User: Which surface does this antibody Fv cover on its target, a secretion system C-terminal sorting domain-containing protein from the Bacteroidota/Chlorobiota group?

Target: MKKLFFFICLLSLSSVSFSQKKESNKNFEVYPNPAIDYLNIKFDGKSNIMNKSFSVHSLIGNKVDITTENLSENTIRISLRDLNSGFYFLSLTDKSTERREIVKFLKIN

Starting Fv: VH: QVQLVQSGAEVKKPGASVKVSCKASGYTFTRYGIHWVRQAPGQGLEWMGYIYDLEDEIKYNEKFKGKATMTSDTSASTAYMELSSLRSDDTAVYYCARDLGTSRELKYWGQGTTVTVSS VL: DIVMTQSPSTLSASVGDRVTITCKASQSIALFIAWYQQKPGKAPKLLISDDGKLASGVPSRFSGSGSGTEFTLTISSLQPDDFATYFCQQALEDPPTFGQGTKLEIK

A model of the two together, with the target as the first chain:
């Protein structure tokens, strides 16, 4: 019974994804890029968007002021209206784990 | 107090495998990533990848895909790294390190495990 | 991968000196750099986090500065305990990469 259960569990788990060996994949999308007036961040349905915080930095490292709004339960919009054209870094932090992801984007007029 | 204790030094022949362990204590093991960093003799530091159990996440530096295999045993608060098909240029000190949660900054380090590959 | 280039490779200095170590990134990493100290036979020790703050227990004579592609680590008054090898690390993207190191030796 234990050997058969172990065999079935290994075959089933190995065909999907190993909980211990899952390669890192982004569970969010950032668009558009290039961006004009806004940047959207869409999370997959497993993410808790209320646990996320955001910051934006210029290429030279200056933190820029941003405003955000929730477009839906899994999508946040960042206003870029007051930003000069150029490259920026979006920093996404999970508030509960403090884990951070960084995405480069281009602001255009 | 956070502590990472690694397994002892290993001497291997080319073509063999080695599995290095990293036992963590003093914190909730699943909430932070365990990273592996190698340092060849007289050389700098190379990031190899991490394992992060809370999100079921594992990431490899492309340079080490197929060479290194990272696993963990959450119930034992232990991370493992296995190196396969060892070559003489795999001779190095291998460190495990815990991140800060916010980035790839490595605050807590194991003492290092020396792996020597010689014919 | 982002290449981190440190200069100088070796630095000779005396106790009490002000020393600086420079790190250049091959592309902008904004402010996302960390600094480590390593003594022979020991693991690296985090000195400065990517927010510019000193790690706990690190003396205030250590400071980091810079942004974009050029960064410096400064030791304002060198102490005997500071003779070691220093590494910068970009913490912006995977794989995180380290500079090749700067060995700080007693003159």
């Amino acid at each position: 019974m234990k050997k058969l259960f172990f065999f079935i569990c290994l075959l089933s788990l190995s065909s999907v994804s190993f909980s211990q060996k899952k390669e890192s994949n982004k569970n969010f999308e950032v668009y558009p890029n290039p961006a004009i007036d806004y940047l959207n961040i869409k999370f997959d349905g497993k993410s808790n968007i209320m646990n996320k915080s955001f910051s934006v930095h210029s290429l030279i490292g200056n933190k820029v002021d941003i405003t955000t709004e929730n477009l839906s339960e899994n999508t946040i919009r960042i206003s870029l209206r007051d930003l000069n054209s150029g490259f920026y870094f979006l920093s996404l932090t999970d508030k509960s784990t403090e884990r951070r992801e960084i995405v480069k984007f281009l602001k255009i007029n | 107090q956070v502590q990472l204790v690694q397994s002892g030094a290993e001497v291997k022949k080319p073509g063999a495998s080695v599995k290095v362990s990293c036992k963590a204590s003093g914190y909730t093991f699943t909430r932070y990533g365990i990273h592996w960093v190698r340092q060849a003799p007289g050389q700098g530091l190379e990031w190899m990848g991490y394992i992060y159990d809370l999100e079921d996440e594992i990431k490899y530096n492309e340079k080490f895909k197929g060479k290194a295999t990272m696993t963990s045993d959450t119930s034992a608060s232990t991370a493992y790294m296995e190196l396969s098909s060892l070559r003489s240029d795999d001779t190095a000190v291998y460190y495990c390190a815990r991140d800060l949660g916010t980035s790839r900054e490595l605050k807590y380090w194991g003492q290092g495990t020396t792996v020597t590959v010689s014919s | 991968d982002i290449v981190m280039t440190q200069s100088p490779s070796t630095l000779s200095a005396s106790v009490g000196d002000r020393v600086t170590i420079t790190c250049k990134a091959s592309q902008s990493i904004a402010l996302f750099i960390a600094w480590y100290q390593q003594k022979p036979g020991k693991a690296p020790k985090l000195l400065i986090s990517d927010d510019g703050k000193l790690a706990s227990g690190v003396p205030s004579r250590f400071s980091g500065s810079g942004s974009g592609t050029e960064f410096t680590l400064t030791i304002s008054s060198l102490q005997p305990d500071d003779f070691a090898t220093y590494f910068c690390q970009q913490a912006l993207e995977d794989p995180p990469t380290f500079g090749q190191g700067t060995k700080l030796e007693i003159k």

Model: The site spans target strands around H57, F89 and E98 to I102, plus neighboring loops. Nothing here is measured; structures and outcomes alike are computed. Numbering is sequential along each chain, and each trial is compared with the parent, the best design so far.

User: What do light-chain A30L and L92F do?

Model: The starting Fv has no reliable placement, so its contacts are unknown. These larger hydrophobic side chains come out behind in the prediction, with the pose still unsettled.

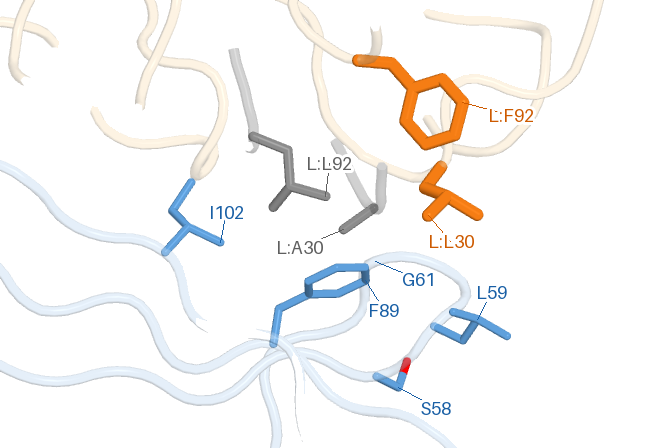
Light-chain A30L and L92F, old side chains gray and new orange, with target L59, F89 and I102 in blue. In every panel, a dashed line is a polar contact in that particular model; the text counts only contacts that most of the models share.

User: And heavy-chain R31L with T102V, in CDR-H1 and CDR-H3?

Model: The pair falls behind. Both positions turn nonpolar, but no dependable pose shows why that might matter.

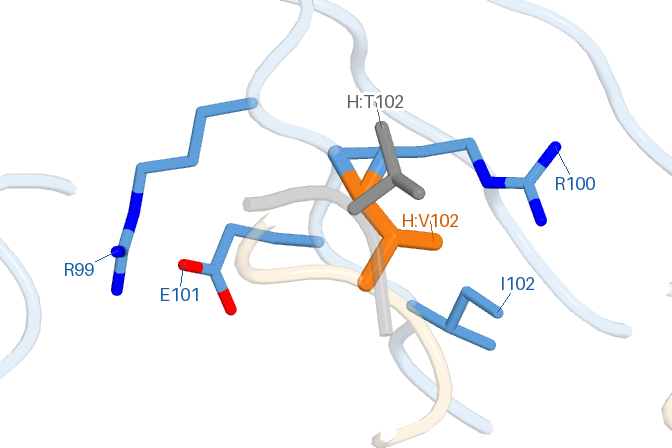
Heavy-chain T102V with target R99 to I102, the old binder overlaid on the new pose.

User: What about heavy-chain T102W with light-chain L92R?

Model: The prediction puts it behind. Adding a large ring and a positive charge leaves the placement uncertain.

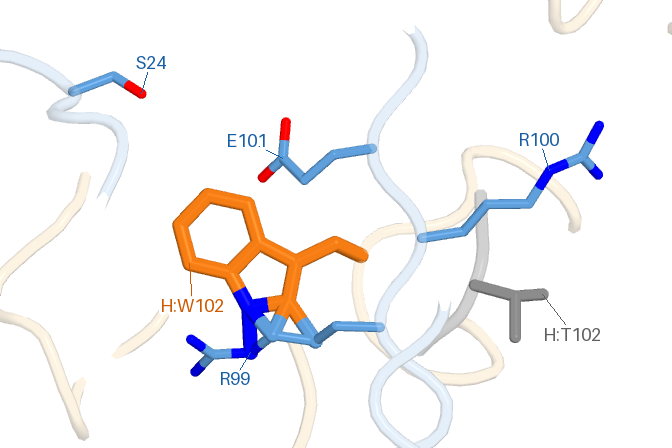
Heavy-chain T102W with target R99 and R100, the old binder overlaid on the new pose.

User: How does heavy-chain Y52W fare with light-chain A30L?

Model: It lands behind, again without a clear pose. Both trials containing light-chain A30L lose, though neither isolates it.

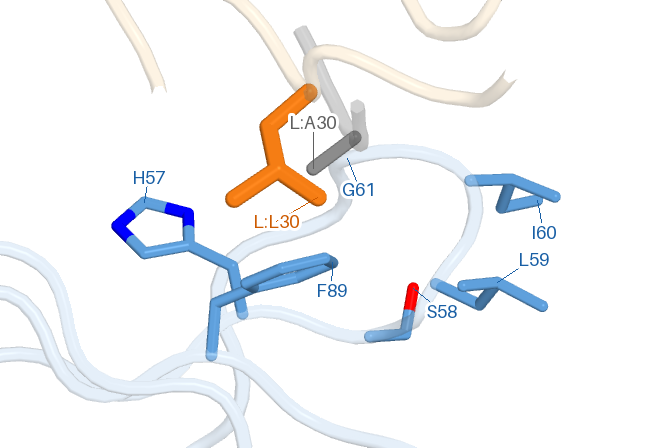
Light-chain A30L with target H57, L59 and F89.

User: And heavy-chain Y52E with light-chain F32V?

Model: This comes out behind the parent. Losing two aromatic rings may remove packing surface, but there are no trustworthy contacts to check.

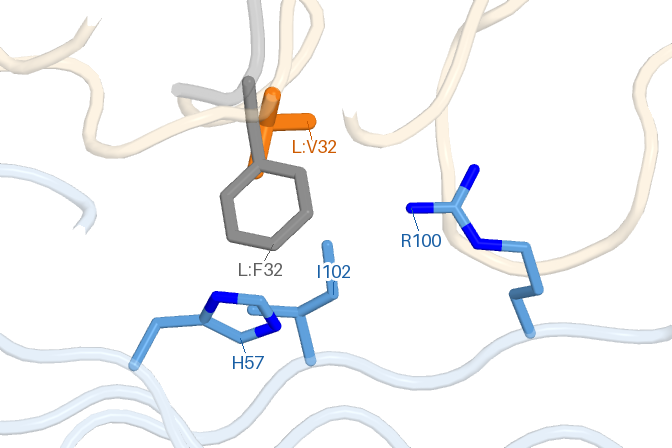
Light-chain F32V with target H57, R100 and I102.

User: What happens with heavy-chain Y50D and light-chain D50E?

Model: The prediction hardly moves. One swap trades a ring for an acid and the other lengthens an acid, leaving the pose unresolved.

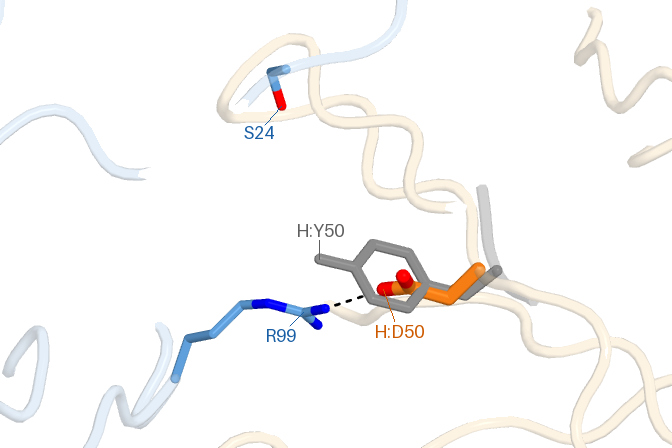
Heavy-chain Y50D with target S24 and R99.

User: Heavy-chain E55D alone, in CDR-H2?

Model: It comes out about level. The shorter side chain keeps its charge, and placement remains doubtful.

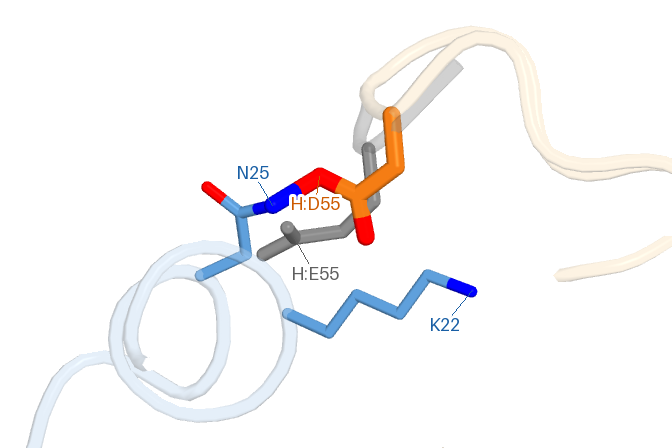
Heavy-chain E55D with target K22 and N25, the old binder overlaid on the new pose.

User: And heavy-chain R104K, in CDR-H3?

Model: Roughly a tie. Lysine keeps the positive charge and makes no lasting target contact. The starting Fv remains the parent.

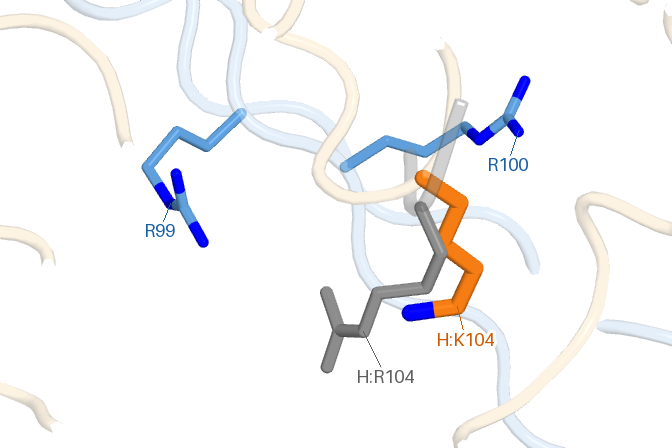
Heavy-chain R104K with target R99 and R100.

User: What about heavy-chain K59S with T102W?

Model: That ends up behind, with no settled pose to explain it. Replacing heavy-chain T102 has accompanied a loss each time, always alongside another swap.

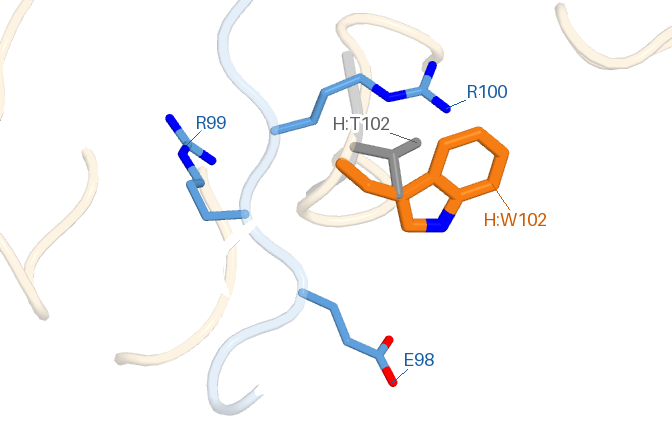
Heavy-chain T102W with target E98, R99 and R100.

User: How about heavy-chain G33A and light-chain L31V, in each chain's first CDR?

Model: The old contacts are unknown. The pair comes out ahead in the prediction and becomes the parent. A defined pose appears, with light-chain V31 against target H57 and G61, while heavy-chain A33 has no consistent contact. The shorter valine may fit better, or alanine may steady its loop.

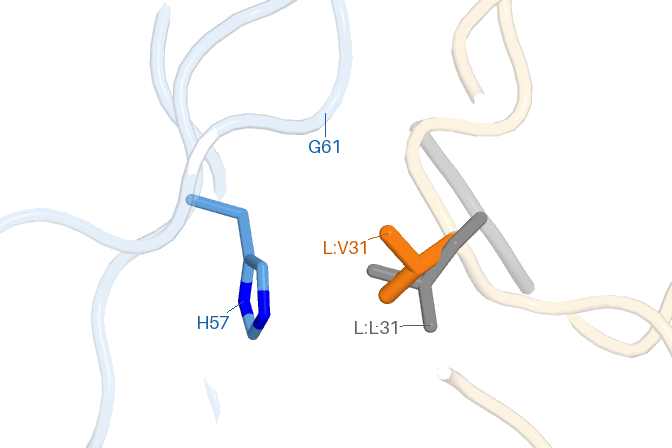
Light-chain L31V with target H57 and G61.

User: Light-chain L92, in CDR-L3, now rests on target F89 and I102. What does L92V do?

Model: It moves ahead and is kept. Valine touches the same residues, so the contacts alone don't explain the gain. A compact, less flexible side chain may suit this hydrophobic patch.

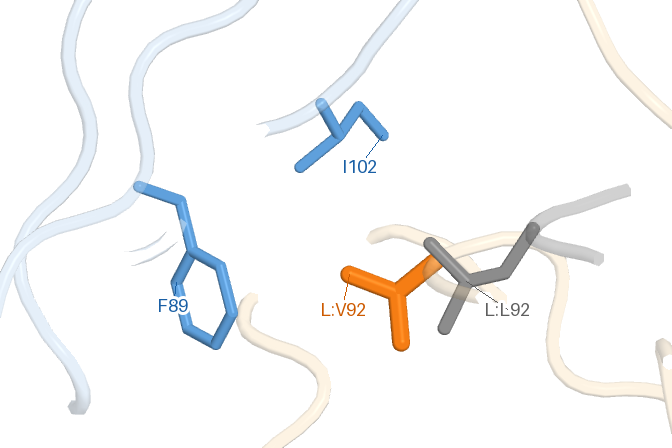
Light-chain L92V with target F89 and I102.

User: And heavy-chain L54I, where the CDR-H2 leucine leans on target T97?

Model: It finishes about even, so the parent stays. Isoleucine holds no steady contact, suggesting that this one contributes little.

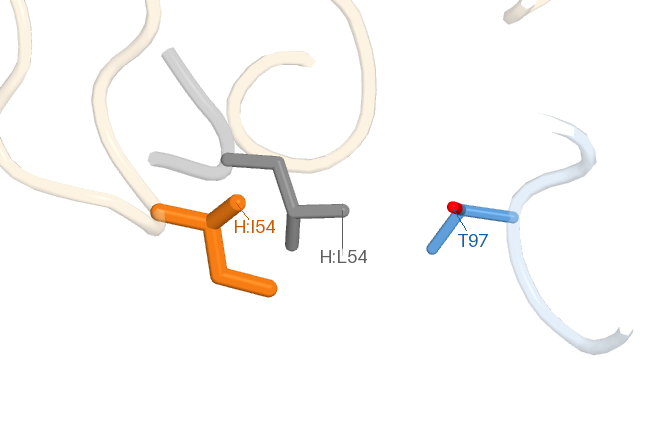
Heavy-chain L54I with target T97.

User: Heavy-chain Y52 lies against target R99, and light-chain D50 forms a salt bridge with target R100. What about Y52N with D50S?

Model: The design drops behind. Asparagine loses the contact and serine only grazes target R100. Light-chain F32 gains target S91, but heavy-chain L54 and light-chain S28 lose packing. Loosening the hold on both arginines is a likely cause, though the swaps aren't separated.

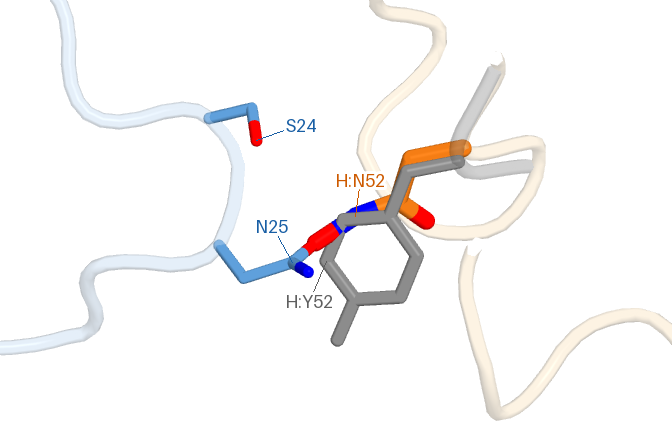
Heavy-chain Y52N with target S24 and N25, the old binder overlaid on the new pose.

User: What do heavy-chain G101P and light-chain P96Y do in the third CDRs?

Model: In the parent, the glycine shares a backbone hydrogen bond with target R99, and the light-chain proline has no stable contact. The pair comes out ahead and is carried forward. Heavy-chain P101 nestles against target E98 and R99 and bonds to the backbone of target R100, while heavy-chain T102 and R104 gain contacts along that strand. Proline may hold CDR-H3 in a matching shape. Light-chain Y96 stays off the target but could help indirectly.

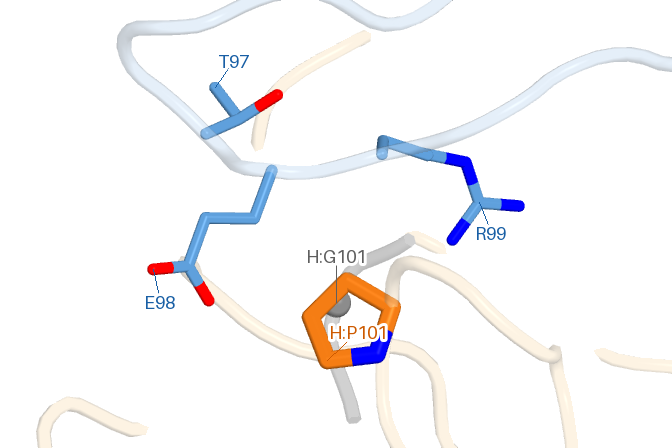
Heavy-chain G101P with target T97, E98 and R99.

User: And heavy-chain A33H with I58Q?

Model: The alanine brushes target R99; the isoleucine lies on target K21, with backbone bonds to target K22 and S24. The prediction places this trial behind. Histidine adds packing and a hydrogen bond with target R99, and glutamine adds a bond to the backbone of target K21. However, heavy-chain L54, T102 and R104 lose their previous packing, with the threonine shifting to target E98. The new bonds may come at the expense of the surrounding fit.

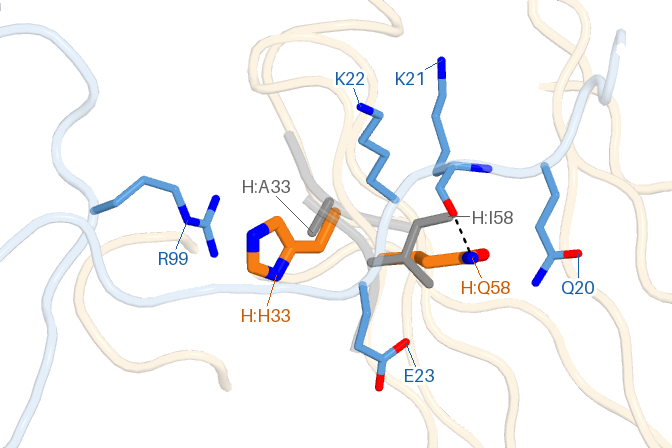
Heavy-chain I58Q and A33H with target K21, K22 and R99.

User: What about heavy-chain S103T with light-chain I33L?

Model: The serine just reaches target R100, and the isoleucine has no regular target contact. The swaps pull ahead, giving a new parent. Their contacts are unchanged and don't explain it; subtler loop shaping is possible.

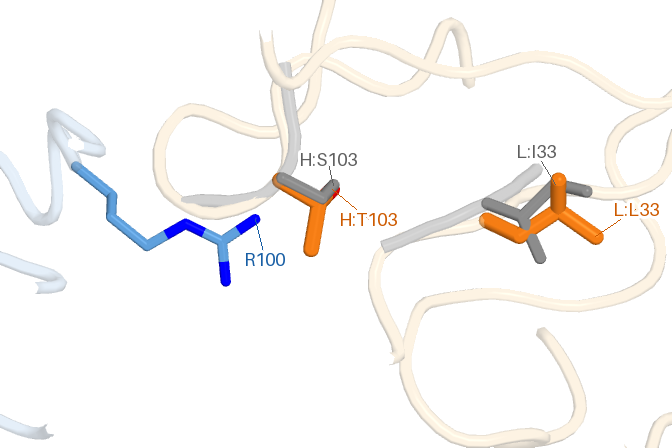
Heavy-chain S103T and light-chain I33L with target R100.

User: Neither heavy-chain E55 nor light-chain D51 steadily touches the target. How do E55D and D51T fare?

Model: They come out behind. The new aspartate skims target N25 and N27, and the threonine finds no partner. Heavy-chain T102 gains packing on target E98 but loses a hydrogen bond there and its packing on target R100. Light-chain S28 leaves target F89. Heavy-chain E55D alone is neutral, which hints at light-chain D51T, although that comparison uses a different parent.

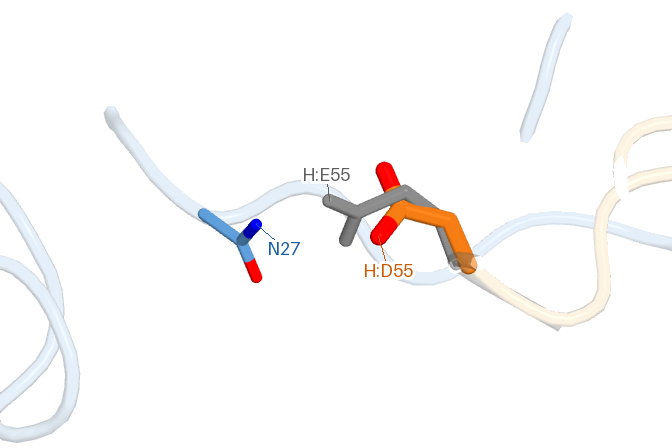
Heavy-chain E55D with target N27.

User: And heavy-chain P101G with light-chain V31L?

Model: The proline sits against target E98 and R99, the valine against target G61. Restoring both starting residues puts the design far behind in the prediction. Leucine still meets target G61, but glycine only brushes its strand, and heavy-chain T102 loses hydrogen bonds to target E98 and R100. Heavy-chain E55 and E57 approach like charges, target D94 and E101. A looser CDR-H3 is plausible, though leucine may share the blame.

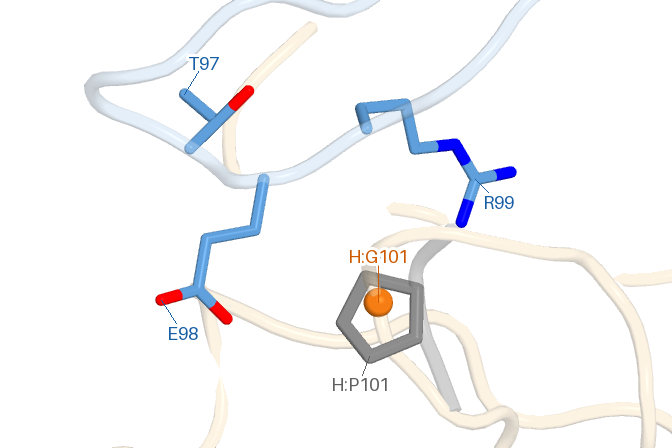
Heavy-chain P101G with target T97, E98 and R99.

User: Which design is best overall?

Model: The one with heavy-chain G33A, G101P and S103T and light-chain L31V, I33L, L92V and P96Y. It comes out far ahead of the start, with a confidently predicted interface.

Best Fv: VH: QVQLVQSGAEVKKPGASVKVSCKASGYTFTRYAIHWVRQAPGQGLEWMGYIYDLEDEIKYNEKFKGKATMTSDTSASTAYMELSSLRSDDTAVYYCARDLPTTRELKYWGQGTTVTVSS VL: DIVMTQSPSTLSASVGDRVTITCKASQSIAVFLAWYQQKPGKAPKLLISDDGKLASGVPSRFSGSGSGTEFTLTISSLQPDDFATYFCQQAVEDPYTFGQGTKLEIK

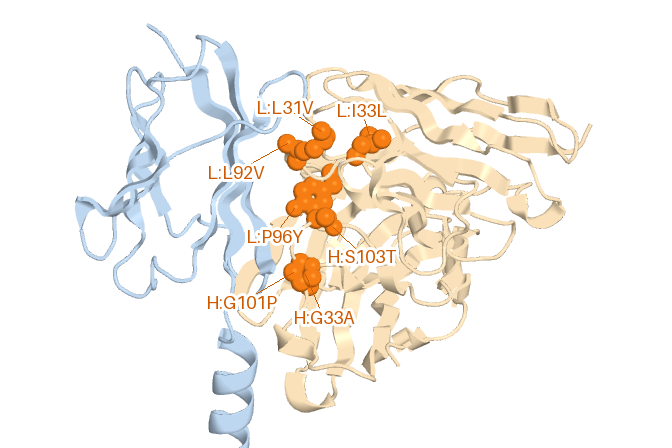
The whole complex, target pale blue and binder pale orange, with side chains changed from the start as orange spheres.

User: What does this target want from a binder?

Model: The predictions favor a CDR-H3 fitted along target E98 to E101: heavy-chain P101 for packing, T102 for hydrogen bonds and R104 for a salt bridge. They favor rings and acids around the target's arginines, with heavy-chain Y50, Y52 and E57 at target R99, and light-chain F32 and D50 at target R100. Heavy-chain I58 adds backbone bonds to target K22 and S24.

Compact hydrophobic side chains suit the rest: light-chain V92 on target F89 and I102, light-chain A30 on target F89, and light-chain V31 on target G61. Only light-chain L92V shows a gain by itself, so the other preferences are less certain. The predictions argue against adding bulk at those small residues, stripping the arginines of their partners, loosening CDR-H3, or gaining hydrogen bonds at the cost of existing packing.